Biochemist: The target is a PepSY domain-containing protein: MKLTPLLLLIPLLSGAALADPQCTQADKSKWMSEADAQQQIKAMGYDIKKFKVTKTNCYEIYGWDKEKRKVEIYFDPTDLKKVKEEIDE

The starting nanobody, numbered sequentially along its chain, is: QVQLQESGGGLVQAGGSLRLSCAASGFTIGDYLTGWYRQAPGKEREFVAWIFIGGVTRYADSVKGRFTISRDNAKNTVYLQMNSLKPEDTAVYYCARKDIMSVDSELYWGQGTQVTVSS

The predicted pose of the binder on its target:
């Protein structure tokens, strides 16, 4: 009696689908300008190394917080709500 | 504790002006995103104006050019100067704050003040 197990290969999910959160569906006319957004993010106490506009409609920064910890933060561009924050300690 | 105390509402003729005040206690107003929303009877509460920690302001399209938000840190107070008022500006006006340092923070609301614009 021979039982052959059927191996189901689960396809690996694309990291791109899980990497960036969706921030807003609002038209870009409702967004804070990139210059104003960076000014406000600096006023919040962040030192910005890199600023990006994501394909999921976020303002994303890489930089440092007041405690000099490395951060990656995704902001809703309409009101600068933090949607996702990662702190490297 | 945390309180937002609105004042300055009332009845005004179309074309007139009002200045709303929102006195904050229990927190430092300059450390928060603060602003104004309004709700007319039978309608959803809508955004009017924000003033951000760094002083950048935002306005709803319907009030741009007529309303001005400002902040006096010494008095811990946010103001809404409303000029060229129209009957469609009639609503309860709510002061609000948000802690934008926290992920997914929610608005904290005042009790509201009534503004009625007669034609």
């Amino acid at each position: 009696m021979k039982l052959t197990p059927l191996l189901l290969l689960i396809p690996l999910l694309s990291g791109a689908a899980l990497a960036d959160p969706q921030c807003t569906q609002a038209d870009k006319s409702k967004w804070m300008s990139e210059a104003d957004a960076q000014q406000q993010i600096k006023a919040m106490g962040y030192d910005i190394k890199k600023f990006k506009v994501t394909k999921t409609n976020c303002y994303e920064i890489y930089g440092w917080d007041k405690e000099k910890r490395k951060v990656e933060i995704y902001f809703d561009p309409t009101d600068l709500k933090k949607v996702k924050e990662e702190i490297d300690e | 504790q945390v309180q937002l105390q609105e004042s300055g509402g009332g009845l005004v003729q179309a074309g007139g002006s009002l200045r709303l005040s929102c006195a904050a206690s229990g927190f430092t107003i300059g450390d928060y995103l603060t602003g104004w929303y309004r709700q007319a009877p039978g309608k959803e509460r809508e955004f009017v104006a924000w003033i951000f920690i760094g002083g950048v302001t935002r306005y709803a399209d319907s009030v741009k050019g007529r309303f001005t938000i400002s902040r006096d840190n010494a008095k811990n107070t946010v103001y809404l100067q409303m000029n060229s008022l129209k009957p469609e500006d009639t609503a309860v006006y709510y002061c609000a704050r948000k802690d934008i340092m926290s992920v997914d923070s929610e608005l904290y609301w005042g009790q509201g003040t009534q503004v009625t614009v007669s034609s």

Structural biologist: All structures and binding outcomes here are computed predictions, untested by experiment.

Biochemist: The first step changes the binder by F52L/M101L. F52 in CDR2 rests against target M32, Q40, D79 and L80, and M101 in CDR3 against M44 and Y46, with a backbone hydrogen bond to K82. What happens?

Structural biologist: Predicted binding is much weaker, so the start remains the incumbent, the best design so far. No reliable pose emerges. Leucine may cover too little of the ring's patch, but either change could be responsible.

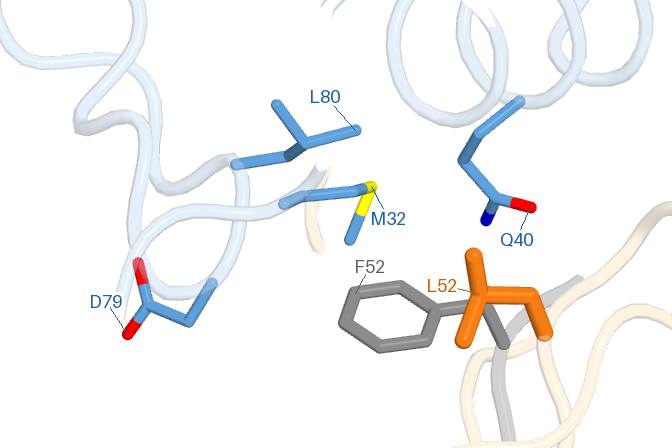
F52L, with the old side chain gray, the new one orange, and target M32, Q40, D79 and L80 blue. Here and below, any dashes link polar atoms that lie close in one sampled model; a bond that most other predictions lack is treated as absent in the text.

Biochemist: What about V56I/S102R? V56 in CDR2 touches target D36 and Q40, while S102 in CDR3 grazes K82.

Structural biologist: The predicted effect is positive, and both changes carry forward. I56 also reaches target Q39, binder R58 gains contact with target M32, and R102 stays peripheral. Isoleucine's extra carbon may fit the target helix better, though its effect isn't isolated.

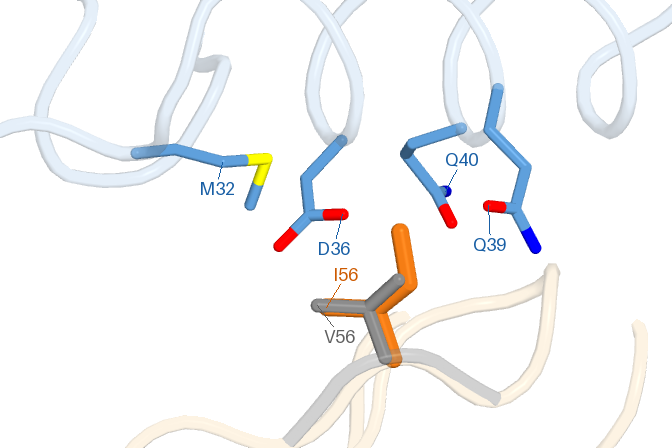
V56I beside target M32, D36, Q39 and Q40.

Biochemist: And R102Q alone, where arginine just brushes target K82?

Structural biologist: Predicted binding is essentially unchanged, and the incumbent keeps R102. Glutamine makes equally little contact, suggesting that charge matters little here.

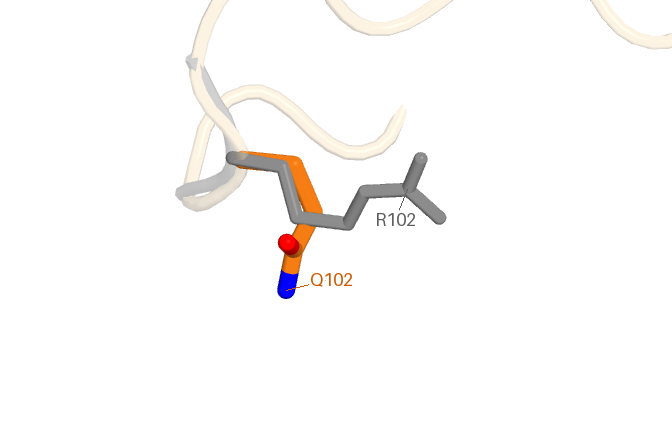
R102Q, with no target residue near enough to draw.

Biochemist: Next is I53L/V103Y. I53 in CDR2 skims target Q40, A43 and M44, and V103 in CDR3 leans on K82.

Structural biologist: This is expected to be a much weaker binder and is dropped. It cannot be placed with confidence, so contacts offer no explanation. Tyrosine might be too bulky, or leucine might reshape CDR2.

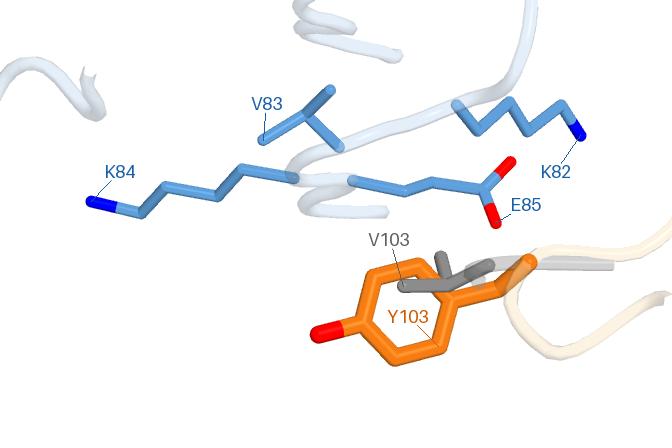
V103Y with target K82, V83, K84 and E85.

Biochemist: How does F52Y/R58G fare in CDR2? F52 covers its patch around target M32, while R58 touches M32 and hydrogen-bonds to the backbone of K30 and T78.

Structural biologist: Predicted binding is weaker, so the incumbent stands. G58 makes no steady contact, Y52 loses target L80, and binder W50 loses target D79. Removing arginine's hydrogen bonds is a plausible cost, although tyrosine's hydroxyl may contribute.

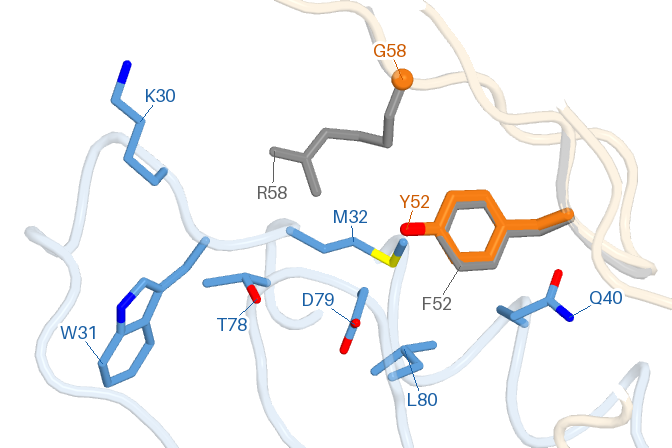
F52Y/R58G among target K30, M32, Q40, T78, D79 and L80.

Biochemist: I100L moves a side-chain branch in CDR3, where isoleucine contacts target M44. Does that matter?

Structural biologist: Predicted binding is much stronger, making this the incumbent. L100 now lies against target L80, which binder F52 no longer touches, and the backbone of binder I53 gains a hydrogen bond to target Q40. Both isomers are hydrophobic, so shape is the likely reason: branching farther from the backbone may let both loops settle better.

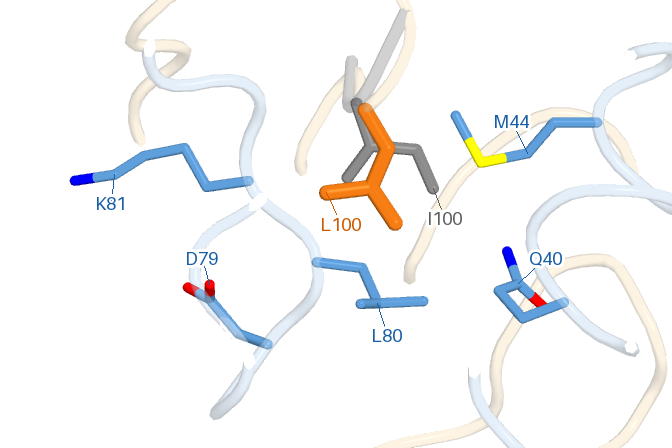
I100L near target Q40, M44, D79, L80 and K81.

Biochemist: Then I56N/D104G? I56 lies along target D36, Q39 and Q40, and D104 in CDR3 shares a backbone-to-backbone hydrogen bond with K82.

Structural biologist: The predicted effect is strongly negative, and neither change stays. N56 only grazes D36 and Q39, though G104 keeps the backbone bond and binder L100 adds target M44. I suspect the lost packing at 56, but glycine could also loosen CDR3.

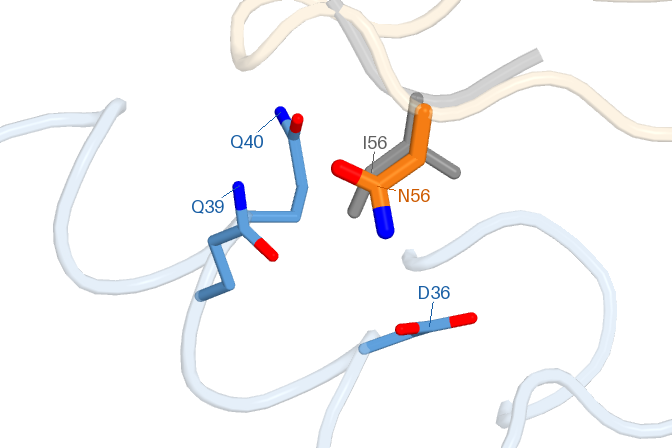
I56N beside target D36, Q39 and Q40.

Biochemist: What does L100Q do to the position facing target L80?

Structural biologist: It gives weaker predicted binding, so leucine stays. Glutamine hydrogen-bonds to the backbone of target D79 and L80, while binder I53 loses its bond to Q40. An amide must shed water to enter an interface, and its new bonds probably don't make up for leucine's fit.

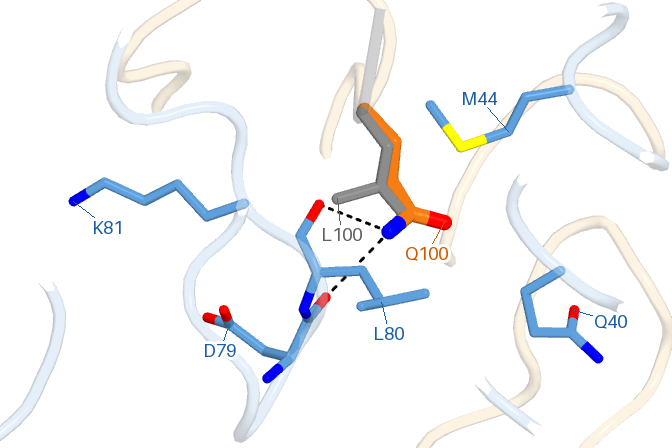
L100Q near target Q40, M44, D79, L80 and K81.

Biochemist: Consider K98R/M101N in CDR3. K98 forms a salt bridge with target D79, and M101 touches M44 and Y46 while its backbone bonds to K82.

Structural biologist: The predicted effect is neutral, leaving the incumbent in place. R98 keeps the bridge and contacts target K81, bringing like charges close. N101 retains only the backbone bond, while binder F52 gains target L80 and L100 gains M44. Gains and losses may cancel, or methionine's packing may be dispensable.

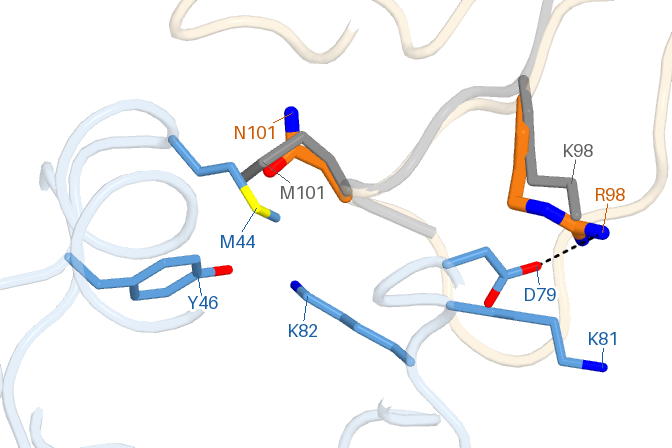
K98R/M101N with target M44, Y46, D79, K81 and K82.

Biochemist: And V103Q, replacing the valine against target K82?

Structural biologist: That is expected to be a weaker binder, so valine remains. Glutamine touches target K82, V83 and K84 and hydrogen-bonds to the backbone of V83 and E85, but the binder's framework D61 loses its salt bridge with target K30. Extra contacts at one edge may shift the binder at the other's expense.

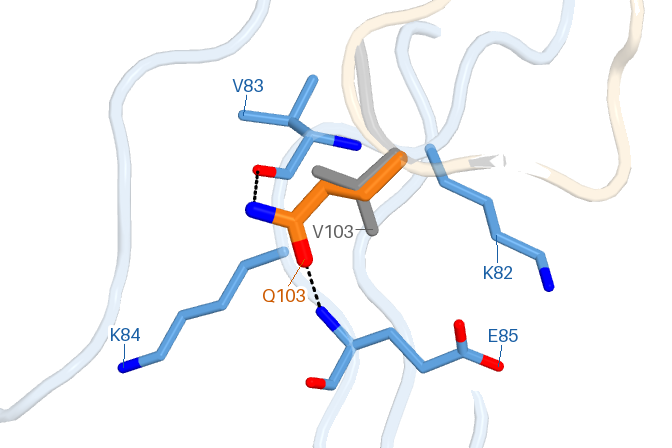
V103Q alongside target K82, V83, K84 and E85.

Biochemist: What comes of G54A/R102K? The backbone of G54 in CDR2 hydrogen-bonds to target Q40, and R102 hardly meets K82.

Structural biologist: Predicted binding is stronger, and the pair joins the incumbent. A54 keeps the bond and nestles against target Q39 and Q40, binder L100 adds target M44, and K102 remains marginal. The new methyl plausibly fills a small gap, though this step doesn't separate the changes.

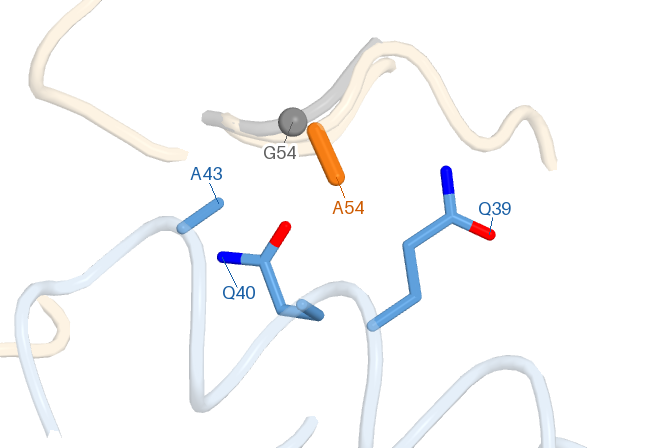
G54A beside target Q39, Q40 and A43.

Biochemist: Now L33R/S105F. L33 in CDR1 lightly touches target D79, as S105 in CDR3 does K81.

Structural biologist: The predicted effect is strongly negative, and the incumbent holds. Without a dependable pose the cause is unclear, but larger side chains might crowd the interface or disturb the binder's loops.

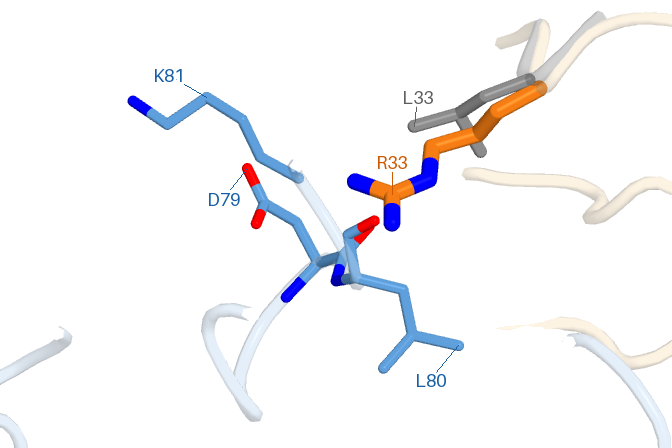
L33R laid onto the earlier design's pose, with target D79, L80 and K81.

Biochemist: How about A54H? Alanine sits against target Q39 and Q40, with its backbone bonded to Q40.

Structural biologist: Predicted binding is much weaker, so alanine stays. Histidine keeps the bond and the Q39 contact but stops packing against Q40. Binder I53 trades target A43 for Q40, and I56 loses Q39. The ring probably displaces its neighbours from the helix.

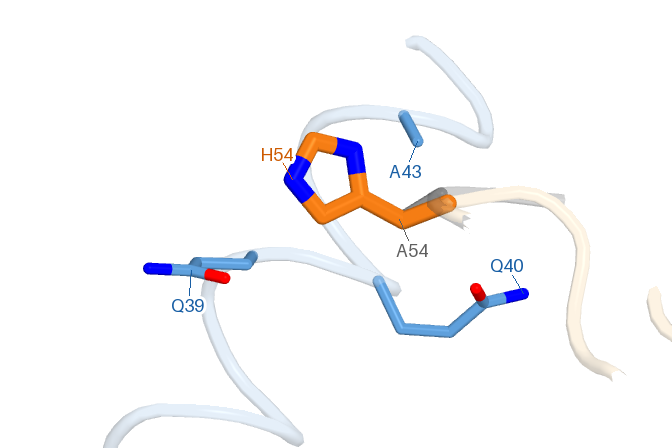
A54H beside target Q39, Q40 and A43.

Biochemist: And A54Y/M101I, changing that same alanine and the methionine on target M44 and Y46?

Structural biologist: This is expected to be a far weaker binder and is set aside. Y54 adds target A43, I101 keeps methionine's contacts, and binder D104 gains target K81, yet I56 again loses Q39. That echoes histidine and suggests excess bulk at 54, without clearing I101.

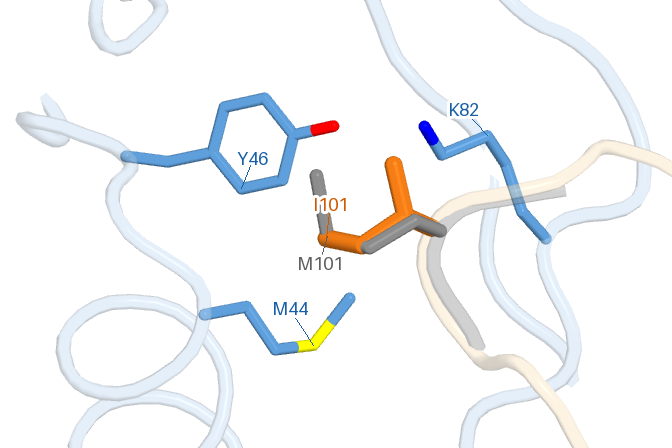
M101I with target M44, Y46 and K82.

Biochemist: What about F52L/I56G? F52 now covers target M32, Q40 and D79, and I56 covers D36, Q39 and Q40.

Structural biologist: Predicted binding is far weaker, and neither is kept. L52 holds only M32, and G56 has no stable contact. Binder I53 and A54 lose packing against target A43 and Q40 respectively, and the D61 salt bridge goes. Shrinking both side chains likely undermines the seating of CDR2.

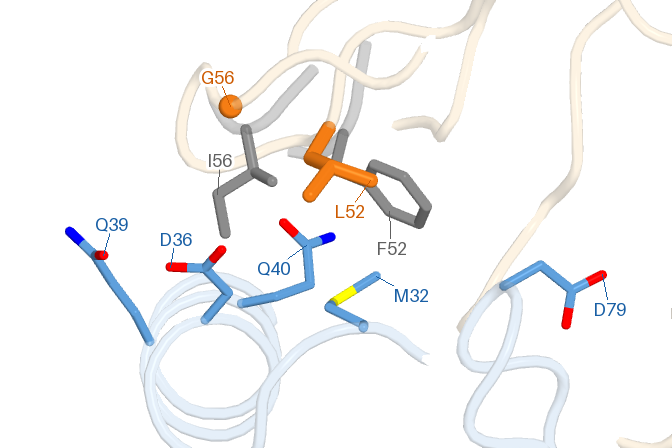
F52L/I56G among target M32, D36, Q39, Q40 and D79.

Biochemist: And A54H/K98W, replacing the alanine on target Q39 and Q40 and the lysine paired with D79?

Structural biologist: The predicted effect is strongly negative, so the incumbent is retained. No trustworthy pose results. Histidine is already unfavorable alone, and tryptophan cannot form the salt bridge, which may add to the cost.

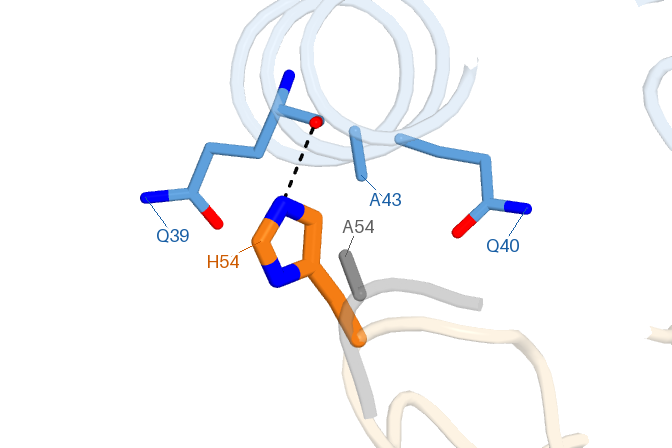
A54H with target Q39, Q40 and A43.

Biochemist: Which design ranks highest overall?

Structural biologist: The one carrying G54A/V56I/I100L/S102K relative to the start. It has a confidently modelled interface and is expected to be a much stronger binder: QVQLQESGGGLVQAGGSLRLSCAASGFTIGDYLTGWYRQAPGKEREFVAWIFIAGITRYADSVKGRFTISRDNAKNTVYLQMNSLKPEDTAVYYCARKDLMKVDSELYWGQGTQVTVSS

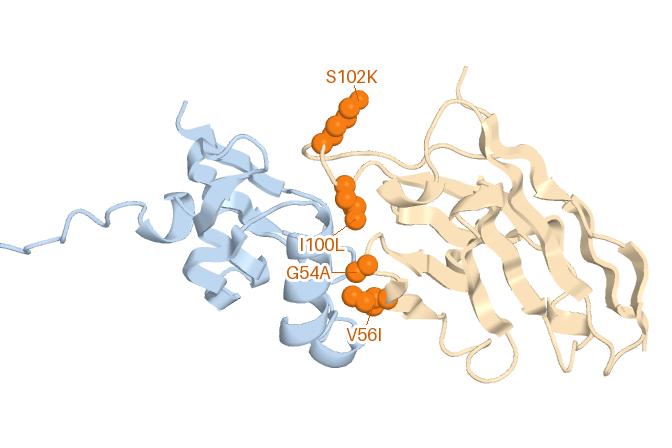
The whole final complex, with the target pale blue, the binder pale orange, and side chains that differ from the start as orange spheres.

Biochemist: So what does this target want from a binder?

Structural biologist: The predictions favor closely fitted nonpolar side chains in CDR2: an aromatic F52 over target M32, Q40 and D79, with a small A54 and a branched I56 along the helix around Q39 and Q40. In CDR3 they favor leucine at 100 against target M44 and L80, the clearest single gain, and a compact valine at 103.

Polar contacts frame that packing. Binder K98 and D61 pair with target D79 and K30, and R58 bonds to the backbone of K30. The binder's backbone bonds to target Q40 from 53 and 54, and to K82 from 101 and 104. Position 102 appears tolerant, and arginine at 98 with asparagine at 101 is accepted as a pair.

The predictions disfavor rings at 54 and glutamine at 100 or 103, even when it adds hydrogen bonds. Shrinking 52, 56 or 58 also looks unfavorable, although that evidence comes only from paired changes.